# A minibinder against Methanobrevibacter flavodoxin

The binder covered a stretch of *Methanobrevibacter* flavodoxin made mostly of loops: one rich in serine and threonine, another rich in glycine, and a patch of tyrosines and tryptophans with an arginine at its edge. All structures and effects on binding described here were computed, not measured.

Target sequence: MVNNLVAYFSCTGTSKNAAIKLANVVDGDLFEILPETPYSSDDLNYRNSESRNVKERDGKEIPKVSTKVNDINQYDTVYLVFPIWWYVAPKIINSFLEEYDLSGKRIVVSYTSGGSSLGNTIPELEPSAPGAEFISGVRFTSSDSEVDIKSKLNL

Starting binder, 63 residues in four helices: DEAVKEGEELIKKMSFGELRSIFLEFIDKYPEFEESAQGFFKEMDAEEFFRSFKKYVLEKKNQ

Here is the predicted structure of the unmutated complex.
Amino acid sequence: MVNNLVAYFSCTGTSKNAAIKLANVVDGDLFEILPETPYSSDDLNYRNSESRNVKERDGKEIPKVSTKVNDINQYDTVYLVFPIWWYVAPKIINSFLEEYDLSGKRIVVSYTSGGSSLGNTIPELEPSAPGAEFISGVRFTSSDSEVDIKSKLNL
Amino acid sequence: DEAVKEGEELIKKMSFGELRSIFLEFIDKYPEFEESAQGFFKEMDAEEFFRSFKKYVLEKKNQ
């Protein structure tokens, strides 16, 4: 039996709702990637060069994850669901991946965005999970149903 | 649209500082996009913003 983890990060709920639907589609365990410090509206102020949004993207601050998967080794596939920030994954996704030995696992990278592509997301994530197979997933929107998600993933 | 595709490829080659600088310049010049520009972060429908921003990037790089 193939066991699937669906791990998500969401600030506004769109990625959470997509992840819940995806977990139903793949019969996977749902897991929330939570920061130790929640992102406030001030933290997301892209006009402020000192905000967490800007500093994390610039590599000047490393976010910490407060949640932990109990037994990562039970999962063959990890589905990621997150928003695209500045054409990459939010750096908390790198932090999440770095907590585990994911060698030999498949990592399916799915995302939410208002129109941004994956950009450089996969190359920027790969060093955080050496030996894992990164698979480009799909873009989810708030209007996607479970049927839509299943179709987009060819399941 | 070829201009949109070319703008996208230019964005992928940019440093973050350059991307943010051009992004801030774009929304200062076109304040009607300020709300939809949050589509960079807030998972909202912003297709016209992204299309226009990519063309703007191409225009800036051709100057």
């Amino acid at each position: 039996m193939v066991n699937n983890l669906v791990a998500y990060f969401s600030c506004t709920g769109t990625s959470k709702n997509a992840a819940i639907k995806l977990a139903n589609v793949v019969d996977g365990d749902l897991f929330e990637i939570l920061p130790e410090t929640p992102y406030s509206s001030d933290d997301l102020n892209y006009r402020n060069s000192e905000s967490r949004n800007v500093k994390e993207r610039d590599g000047k601050e490393i976010p910490k994850v407060s949640t932990k998967v109990n037994d990562i080794n039970q999962y063959d596939t990890v589905y990621l669901v997150f928003p695209i920030w500045w054409y990459v994954a939010p750096k908390i996704i790198n932090s999440f991946l770095e907590e585990y030995d994911l060698s030999g696992k498949r990592i399916v990278v799915s995302y939410t965005s208002g129109g941004s592509s994956l950009g450089n997301t996969i190359p920027e994530l790969e060093p955080s999970a050496p030996g894992a197979e990164f698979i480009s997933g799909v873009r989810f929107t708030s209007s996607d149903s479970e049927v839509d998600i299943k179709s987009k993933l060819n399941l | 649209d070829e201009a949109v595709k070319e703008g996208e490829e230019l964005i992928k080659k940019m440093s973050f500082g350059e991307l943010r600088s051009i992004f801030l310049e774009f929304i200062d010049k076109y304040p009607e996009f300020e709300e939809s520009a949050q589509g960079f972060f807030k998972e909202m429908d912003a297709e016209e913003f992204f299309r226009s921003f990519k063309k703007y990037v191409l225009e800036k790089k051709n100057q």

Each candidate was made from the best design so far, called the parent. Swaps always refer to the binder.

## Helix 2 and the glycine-rich loop

The first candidate was R20K/F50P. Binder Arg20 had hydrogen-bonded to the backbone of target Tyr46 and Arg47 and rested on Trp86, while Phe50 covered target Gly114 to Ser116. Predicted recognition of the target was far poorer than in the parent, and no reliable pose emerged. Lysine lacks arginine's broad hydrogen-bonding head and proline disrupts helices, so either could have been responsible.

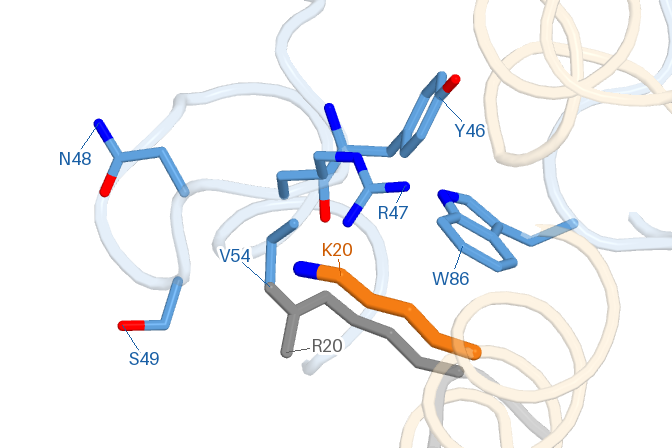
R20K, overlaid on the parent's pose near target Tyr46, Arg47 and Trp86, with the old side chain gray, the new one orange and target residues blue. Dashes in these pictures mark polar contacts in a single prediction; only those that persist from model to model count as bonds in the text.

Next came K12N/K42Q/F50M/S52E. Lys12 had touched target Gly119 and Asn120, Lys42 target Thr12, and Phe50 the glycine-rich loop; Ser52 had no lasting partner. The modelling suggested that these swaps would improve binding, and the candidate became the parent. Asn12 and Gln42 kept the backbone hydrogen bonds, while Met50 traded target Gly114 for Tyr87. Flexible methionine may have fitted better between loop and ring, though no swap was isolated.

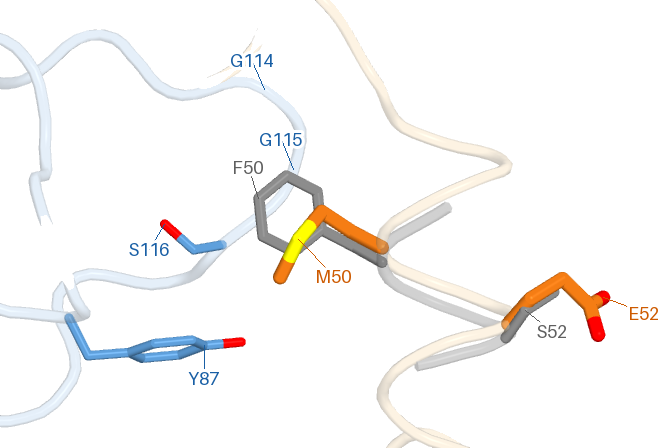
F50M and S52E, with target Tyr87 and Gly114 to Ser116.

I27V/A46S altered Ile27, which lay against target Tyr46, and Ala46, whose backbone bonded to target Gly114. Carrying this pair, the modelled complex appeared less stable than the parent. Val27 only grazed the target, and Ser46 had no persistent contact. The lost backbone bond offered one plausible explanation.

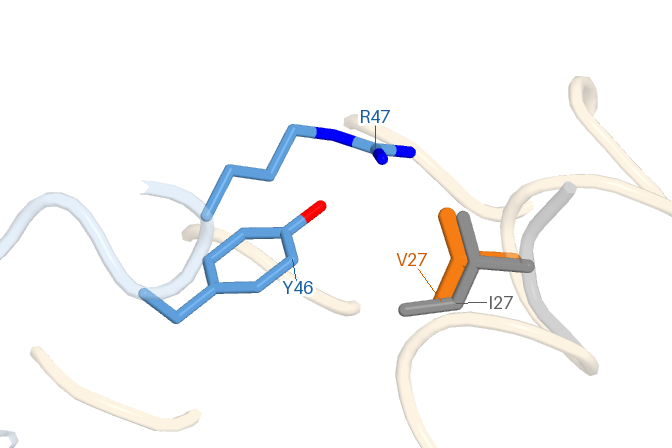
I27V beside target Tyr46 and Arg47.

## Helix 1 and the loop after helix 3

E8R/F40Y/E43D/E47Q changed both regions. Glu8 had hydrogen-bonded to target Tyr87 and Ser117, Phe40 lay on the glycine-rich loop, and Glu47 bonded to target Gly114 and Arg139. Glu43 sat in the target loop from Ser10 to Ser15, accepting hydrogen bonds from its backbone. With these swaps introduced, predicted affinity fell. Tyr40 found the backbone of target Ile84, but Arg8 scarcely reached the target and Gln47 lost the salt bridge. Asp43 held target Thr14 and Ser15 but not Ser10 through Gly13, perhaps because it was too short.

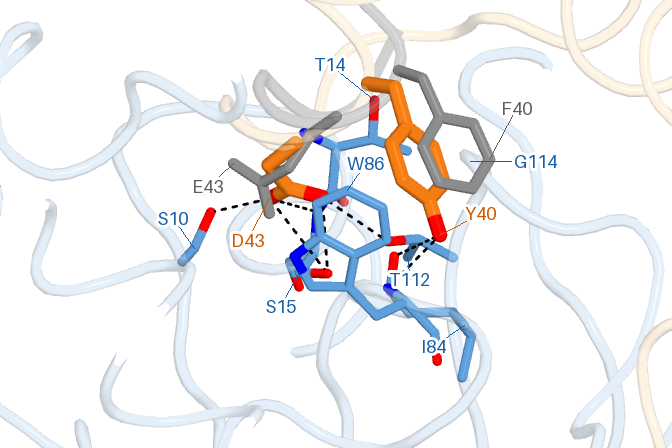
E43D and F40Y, with target Ser10, Thr14, Ser15, Ile84 and Thr112.

E8Y/I11L/F23V/E43H replaced two of those glutamates, along with Ile11, which touched target Tyr87, and Phe23, which lay against target Tyr46 and Trp86. As a result, much predicted affinity was lost, and the binder could not be placed with confidence. Histidine probably made a poor substitute for a carboxylate among backbone NH groups, but the other swaps may also have contributed.

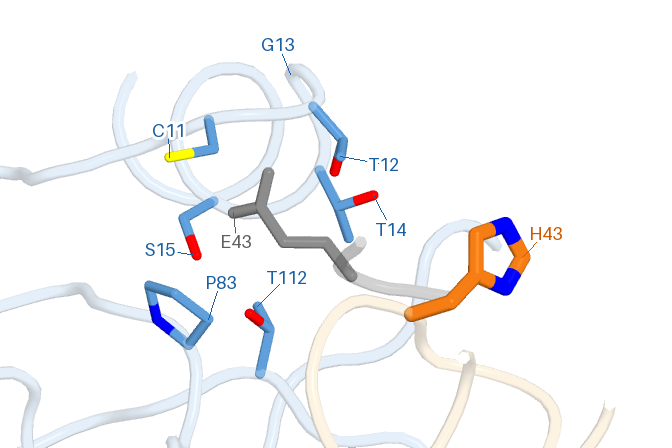
E43H at target Cys11 to Ser15.

E8M/F23V/E34I again changed Glu8 and Phe23, this time with Glu34, which had hydrogen-bonded to target Tyr46 and formed a salt bridge with Arg47. Computed recognition was much weaker than the parent's, with no dependable pose. Removing two carboxylates and an aromatic ring could have loosened several parts of the interface at once.

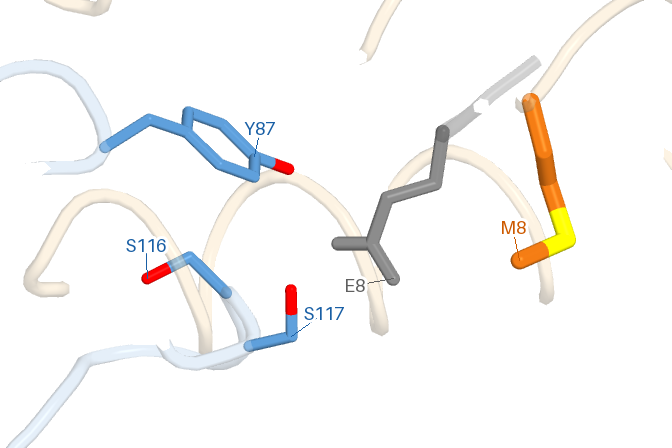
E8M, overlaid on the parent's pose near target Tyr87, Ser116 and Ser117.

In N12K/M44L/A46S, Asn12 had a backbone bond to target Asn120, Met44 brushed target Gly114, and Ala46 bonded to that same glycine. Binding would probably be compromised, according to the prediction. Lys12 regained target Gly119, and Leu44 reached Thr112 to Gly114 and Ser142, yet Ser46 again lost its hold. That recurrence suggested that the backbone bond mattered more than the added packing.

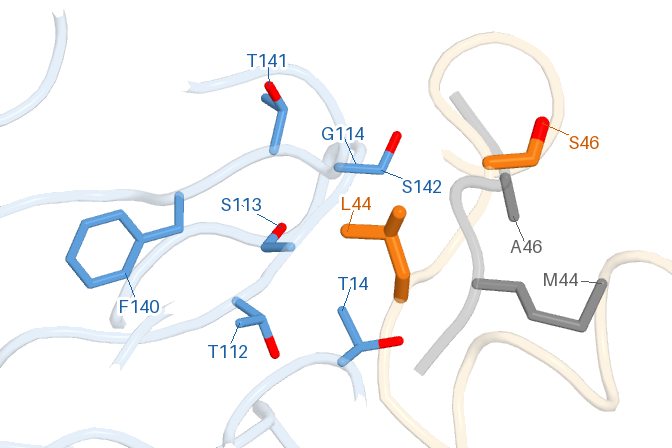
M44L and A46S, with target Thr112 to Gly114 and Ser142.

E8L/A37L put leucine in place of Glu8, the partner of target Tyr87 and Ser117, and of Ala37, which touched target Tyr46. The modelled complex appeared far less stable than the parent. Both leucines still met their tyrosines, but Leu8 could not hydrogen-bond, and binder Gln38 and Phe40 lost contacts. Missing polar bonds, crowding at position 37, or both may have been the cause.

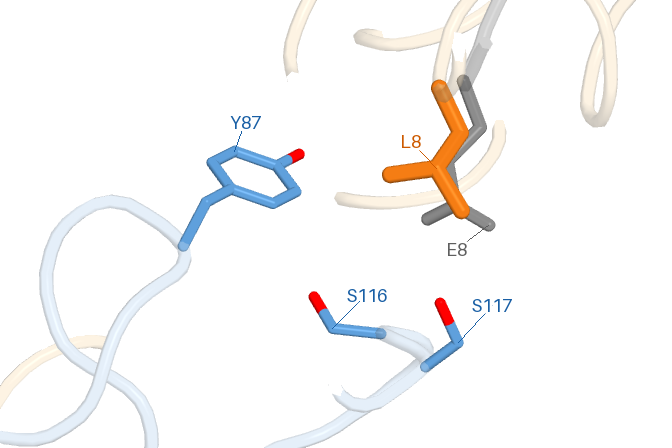
E8L near target Tyr87, Ser116 and Ser117.

## The aromatic patch

L19F/R20Y/Q38I involved Leu19, which lay on target Trp86 and Tyr87; Arg20, bonded to the backbone of target Tyr46 and Arg47; and Gln38, against target Tyr46. Predicted affinity fell sharply. Phe19 kept the same partners, Tyr20 exchanged the bond to target Arg47 for one to Ser49, and Ile38 made only marginal contact. Binder Ile27 and Phe40 also lost packing, hinting that the larger rings had shifted the fit.

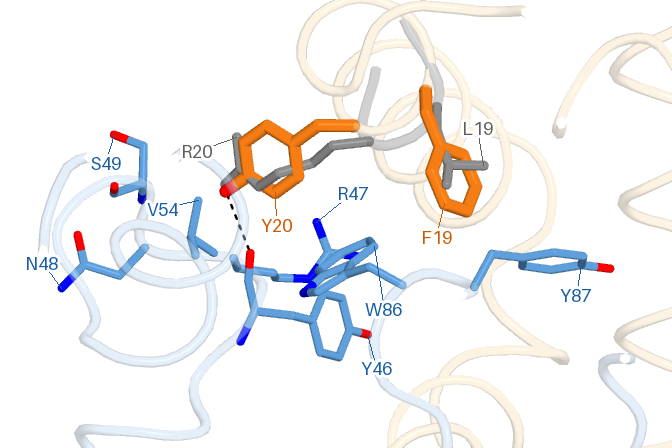
R20Y and L19F, with target Tyr46, Arg47, Ser49, Trp86 and Tyr87.

E8L/F41R/M50F combined a change at Glu8 with changes at Phe41, nestled among target Tyr46, Asn53, Trp85 and Trp86, and Met50, on target Tyr87 and the glycine-rich loop. A large loss of affinity was predicted. Arg41 made no stable contact, Leu8 again lacked hydrogen bonds, and Phe50 gave up target Tyr87 for Gly114. A charged side chain probably suited the aromatic pocket poorly.

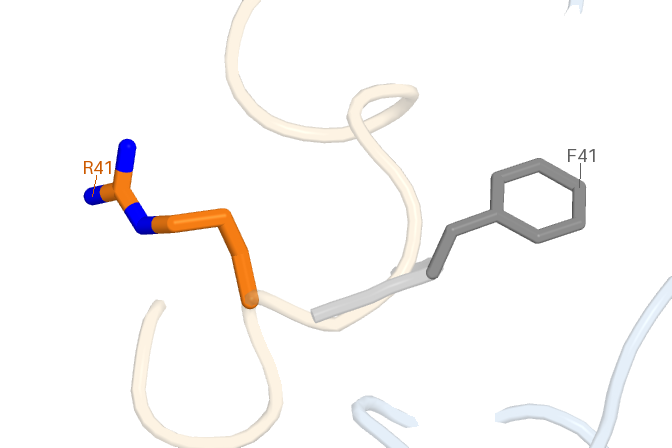
F41R, with the parent laid onto the new pose and no target residue close enough to draw.

L24I/F41L/E43T altered Leu24, which touched target Tyr46 and Arg47, together with Phe41 in its pocket and Glu43 in the serine- and threonine-rich loop. Modelled recognition was poorer than in the parent. Ile24 retained only target Tyr46, Leu41 lost target Tyr46 and Trp86, and Thr43 left its loop for a backbone bond to target Gly114. The smaller side chains at 41 and 43 apparently left both sites underfilled.

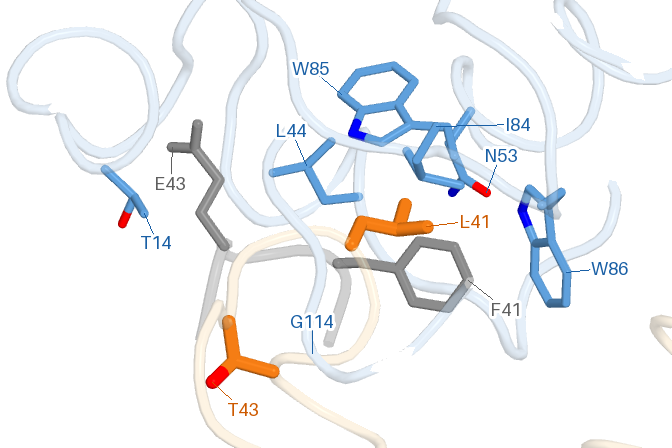
E43T and F41L, with target Thr14, Asn53, Trp85, Trp86 and Gly114.

L24I/F40Y paired the same swap at Leu24 with one at Phe40, which rested on target Gly114 and Ser116. Binding was expected to improve, and this candidate became the parent. Tyr40 kept that packing and added hydrogen bonds to target Ser116 and the backbone of Ile84. Since Ile24 gained no partner, the hydroxyl was the likelier source of the benefit. Both swaps had appeared in weaker candidates, where accompanying changes may have masked their effects.

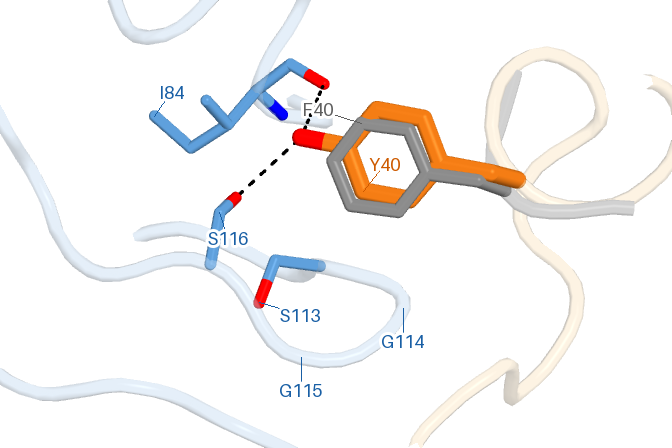
F40Y, with target Ile84 and Ser113 to Ser116.

## The binder's loop and its flanking helices

In I27V/D45E/K61M, Ile27 had touched target Tyr46, Asp45 barely reached target Gly114, and Lys61 had no regular partner. The modelled complex appeared more stable than the parent, and all three swaps were carried forward. Glu45 lay against target Thr141 and hydrogen-bonded to the side chain and backbone of Ser142. Its extra reach seemed the best explanation, as Val27 touched little and Met61 stayed unengaged. I27V was evidently tolerable here, which strengthened the earlier suspicion of A46S.

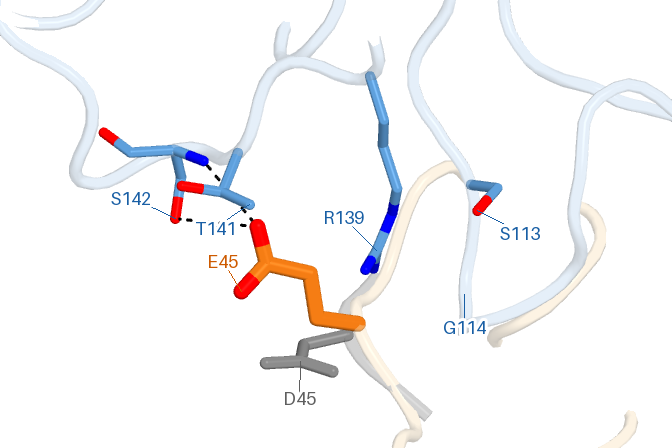
D45E, with target Gly114, Arg139, Thr141 and Ser142.

V27I/Q38N/E45S/M50F changed Val27 and Gln38, both beside target Tyr46, as well as Glu45 at target Ser142 and Met50 at target Tyr87 and the glycine-rich loop. Computed affinity dropped steeply, and no trustworthy pose was found. Serine was probably too short to replace Glu45, but without a pose the loss could not be assigned.

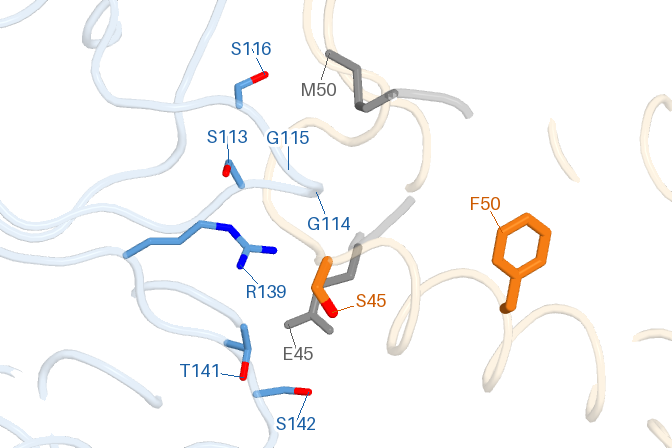
E45S and M50F, with target Gly114 to Ser116, Thr141 and Ser142.

I11V/V27I shortened Ile11, which lay on target Tyr87, and lengthened Val27, which skimmed target Tyr46 and Arg47. Predicted affinity was lost as a result. Val11 still touched target Tyr87 and Ile27 regained packing against target Tyr46, so the contacts did not explain the decline.

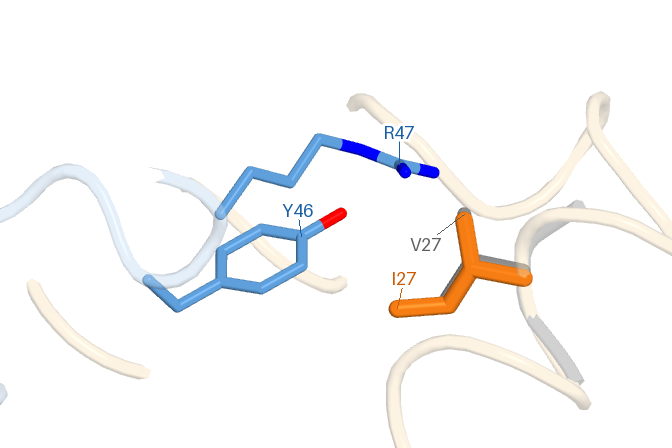
V27I beside target Tyr46 and Arg47.

E43W/M50Y placed aromatic rings at Glu43, bonded throughout target Ser10 to Ser15, and at Met50, next to target Tyr87. Predicted recognition was far below the parent's. Tyr50 kept methionine's partners and added target Gly114, but Trp43 had no steady contact, and binder Glu8, Tyr40 and Glu45 lost hydrogen bonds. The bulky, uncharged indole probably could not occupy the carboxylate's site.

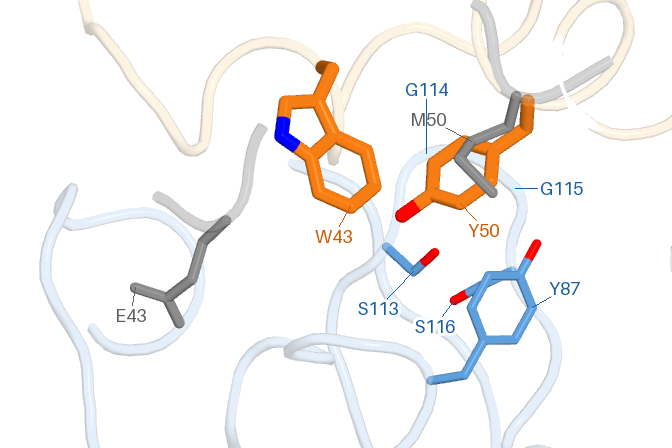
E43W and M50Y, with the parent laid onto the new pose, near target Tyr87 and Ser113 to Ser116.

E34Y/F41W replaced Glu34, the partner of target Tyr46 and Arg47, and Phe41 in the aromatic pocket. The prediction was that binding would be severely compromised, and it gave no credible pose. Tyrosine could not supply the salt bridge and tryptophan may have overfilled the pocket, though their effects were not separated.

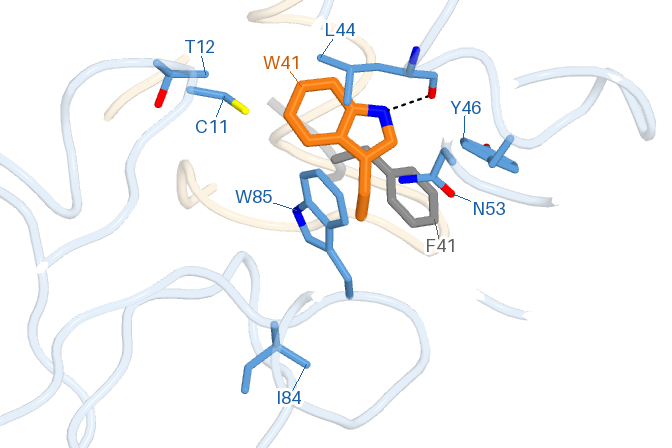
F41W, with target Leu44, Tyr46, Asn53 and Trp85.

## What the target wants

The best design combined K12N/K42Q/F50M/S52E, L24I/F40Y and I27V/D45E/K61M. It had a confidently modelled interface and was predicted to bind far better than the starting binder.

Final sequence: DEAVKEGEELINKMSFGELRSIFIEFVDKYPEFEESAQGYFQEMEAEEFMREFKKYVLEKMNQ

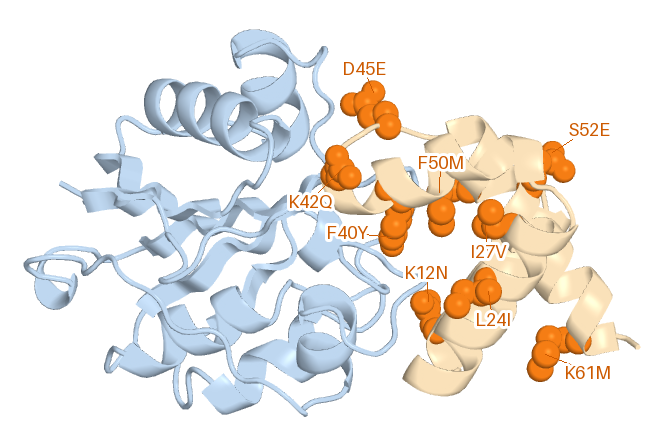
The final complex, with the target pale blue, the binder pale orange and side chains that differ from the start shown as orange spheres.

Because swaps always came in groups, the preferences at single positions remained inferences. The predictions favored glutamate at binder position 43, reaching into target Ser10 to Ser15, and phenylalanine at 41, beside target Trp85 and Trp86. Every candidate that replaced either fared worse. Binder Phe16, Leu19 and Phe23 supplied further hydrophobic cover for target Trp86, although Phe16 was never varied.

Around that core, the predictions favored polar groups with enough reach: Glu8 for target Tyr87 and Ser117, Arg20 for the backbone of target Tyr46 and Arg47, Glu34 for their side chains, and Glu47 for target Arg139. The improved designs added Tyr40 and Met50 along the glycine-rich loop and Glu45 at target Ser142, while keeping Ala46 against target Gly114.

The predictions disfavored shortening or neutralizing those glutamates, shrinking Phe23, putting serine at 46, and placing a charged, smaller or larger side chain at 41. Added packing generally did not make up for lost hydrogen bonds.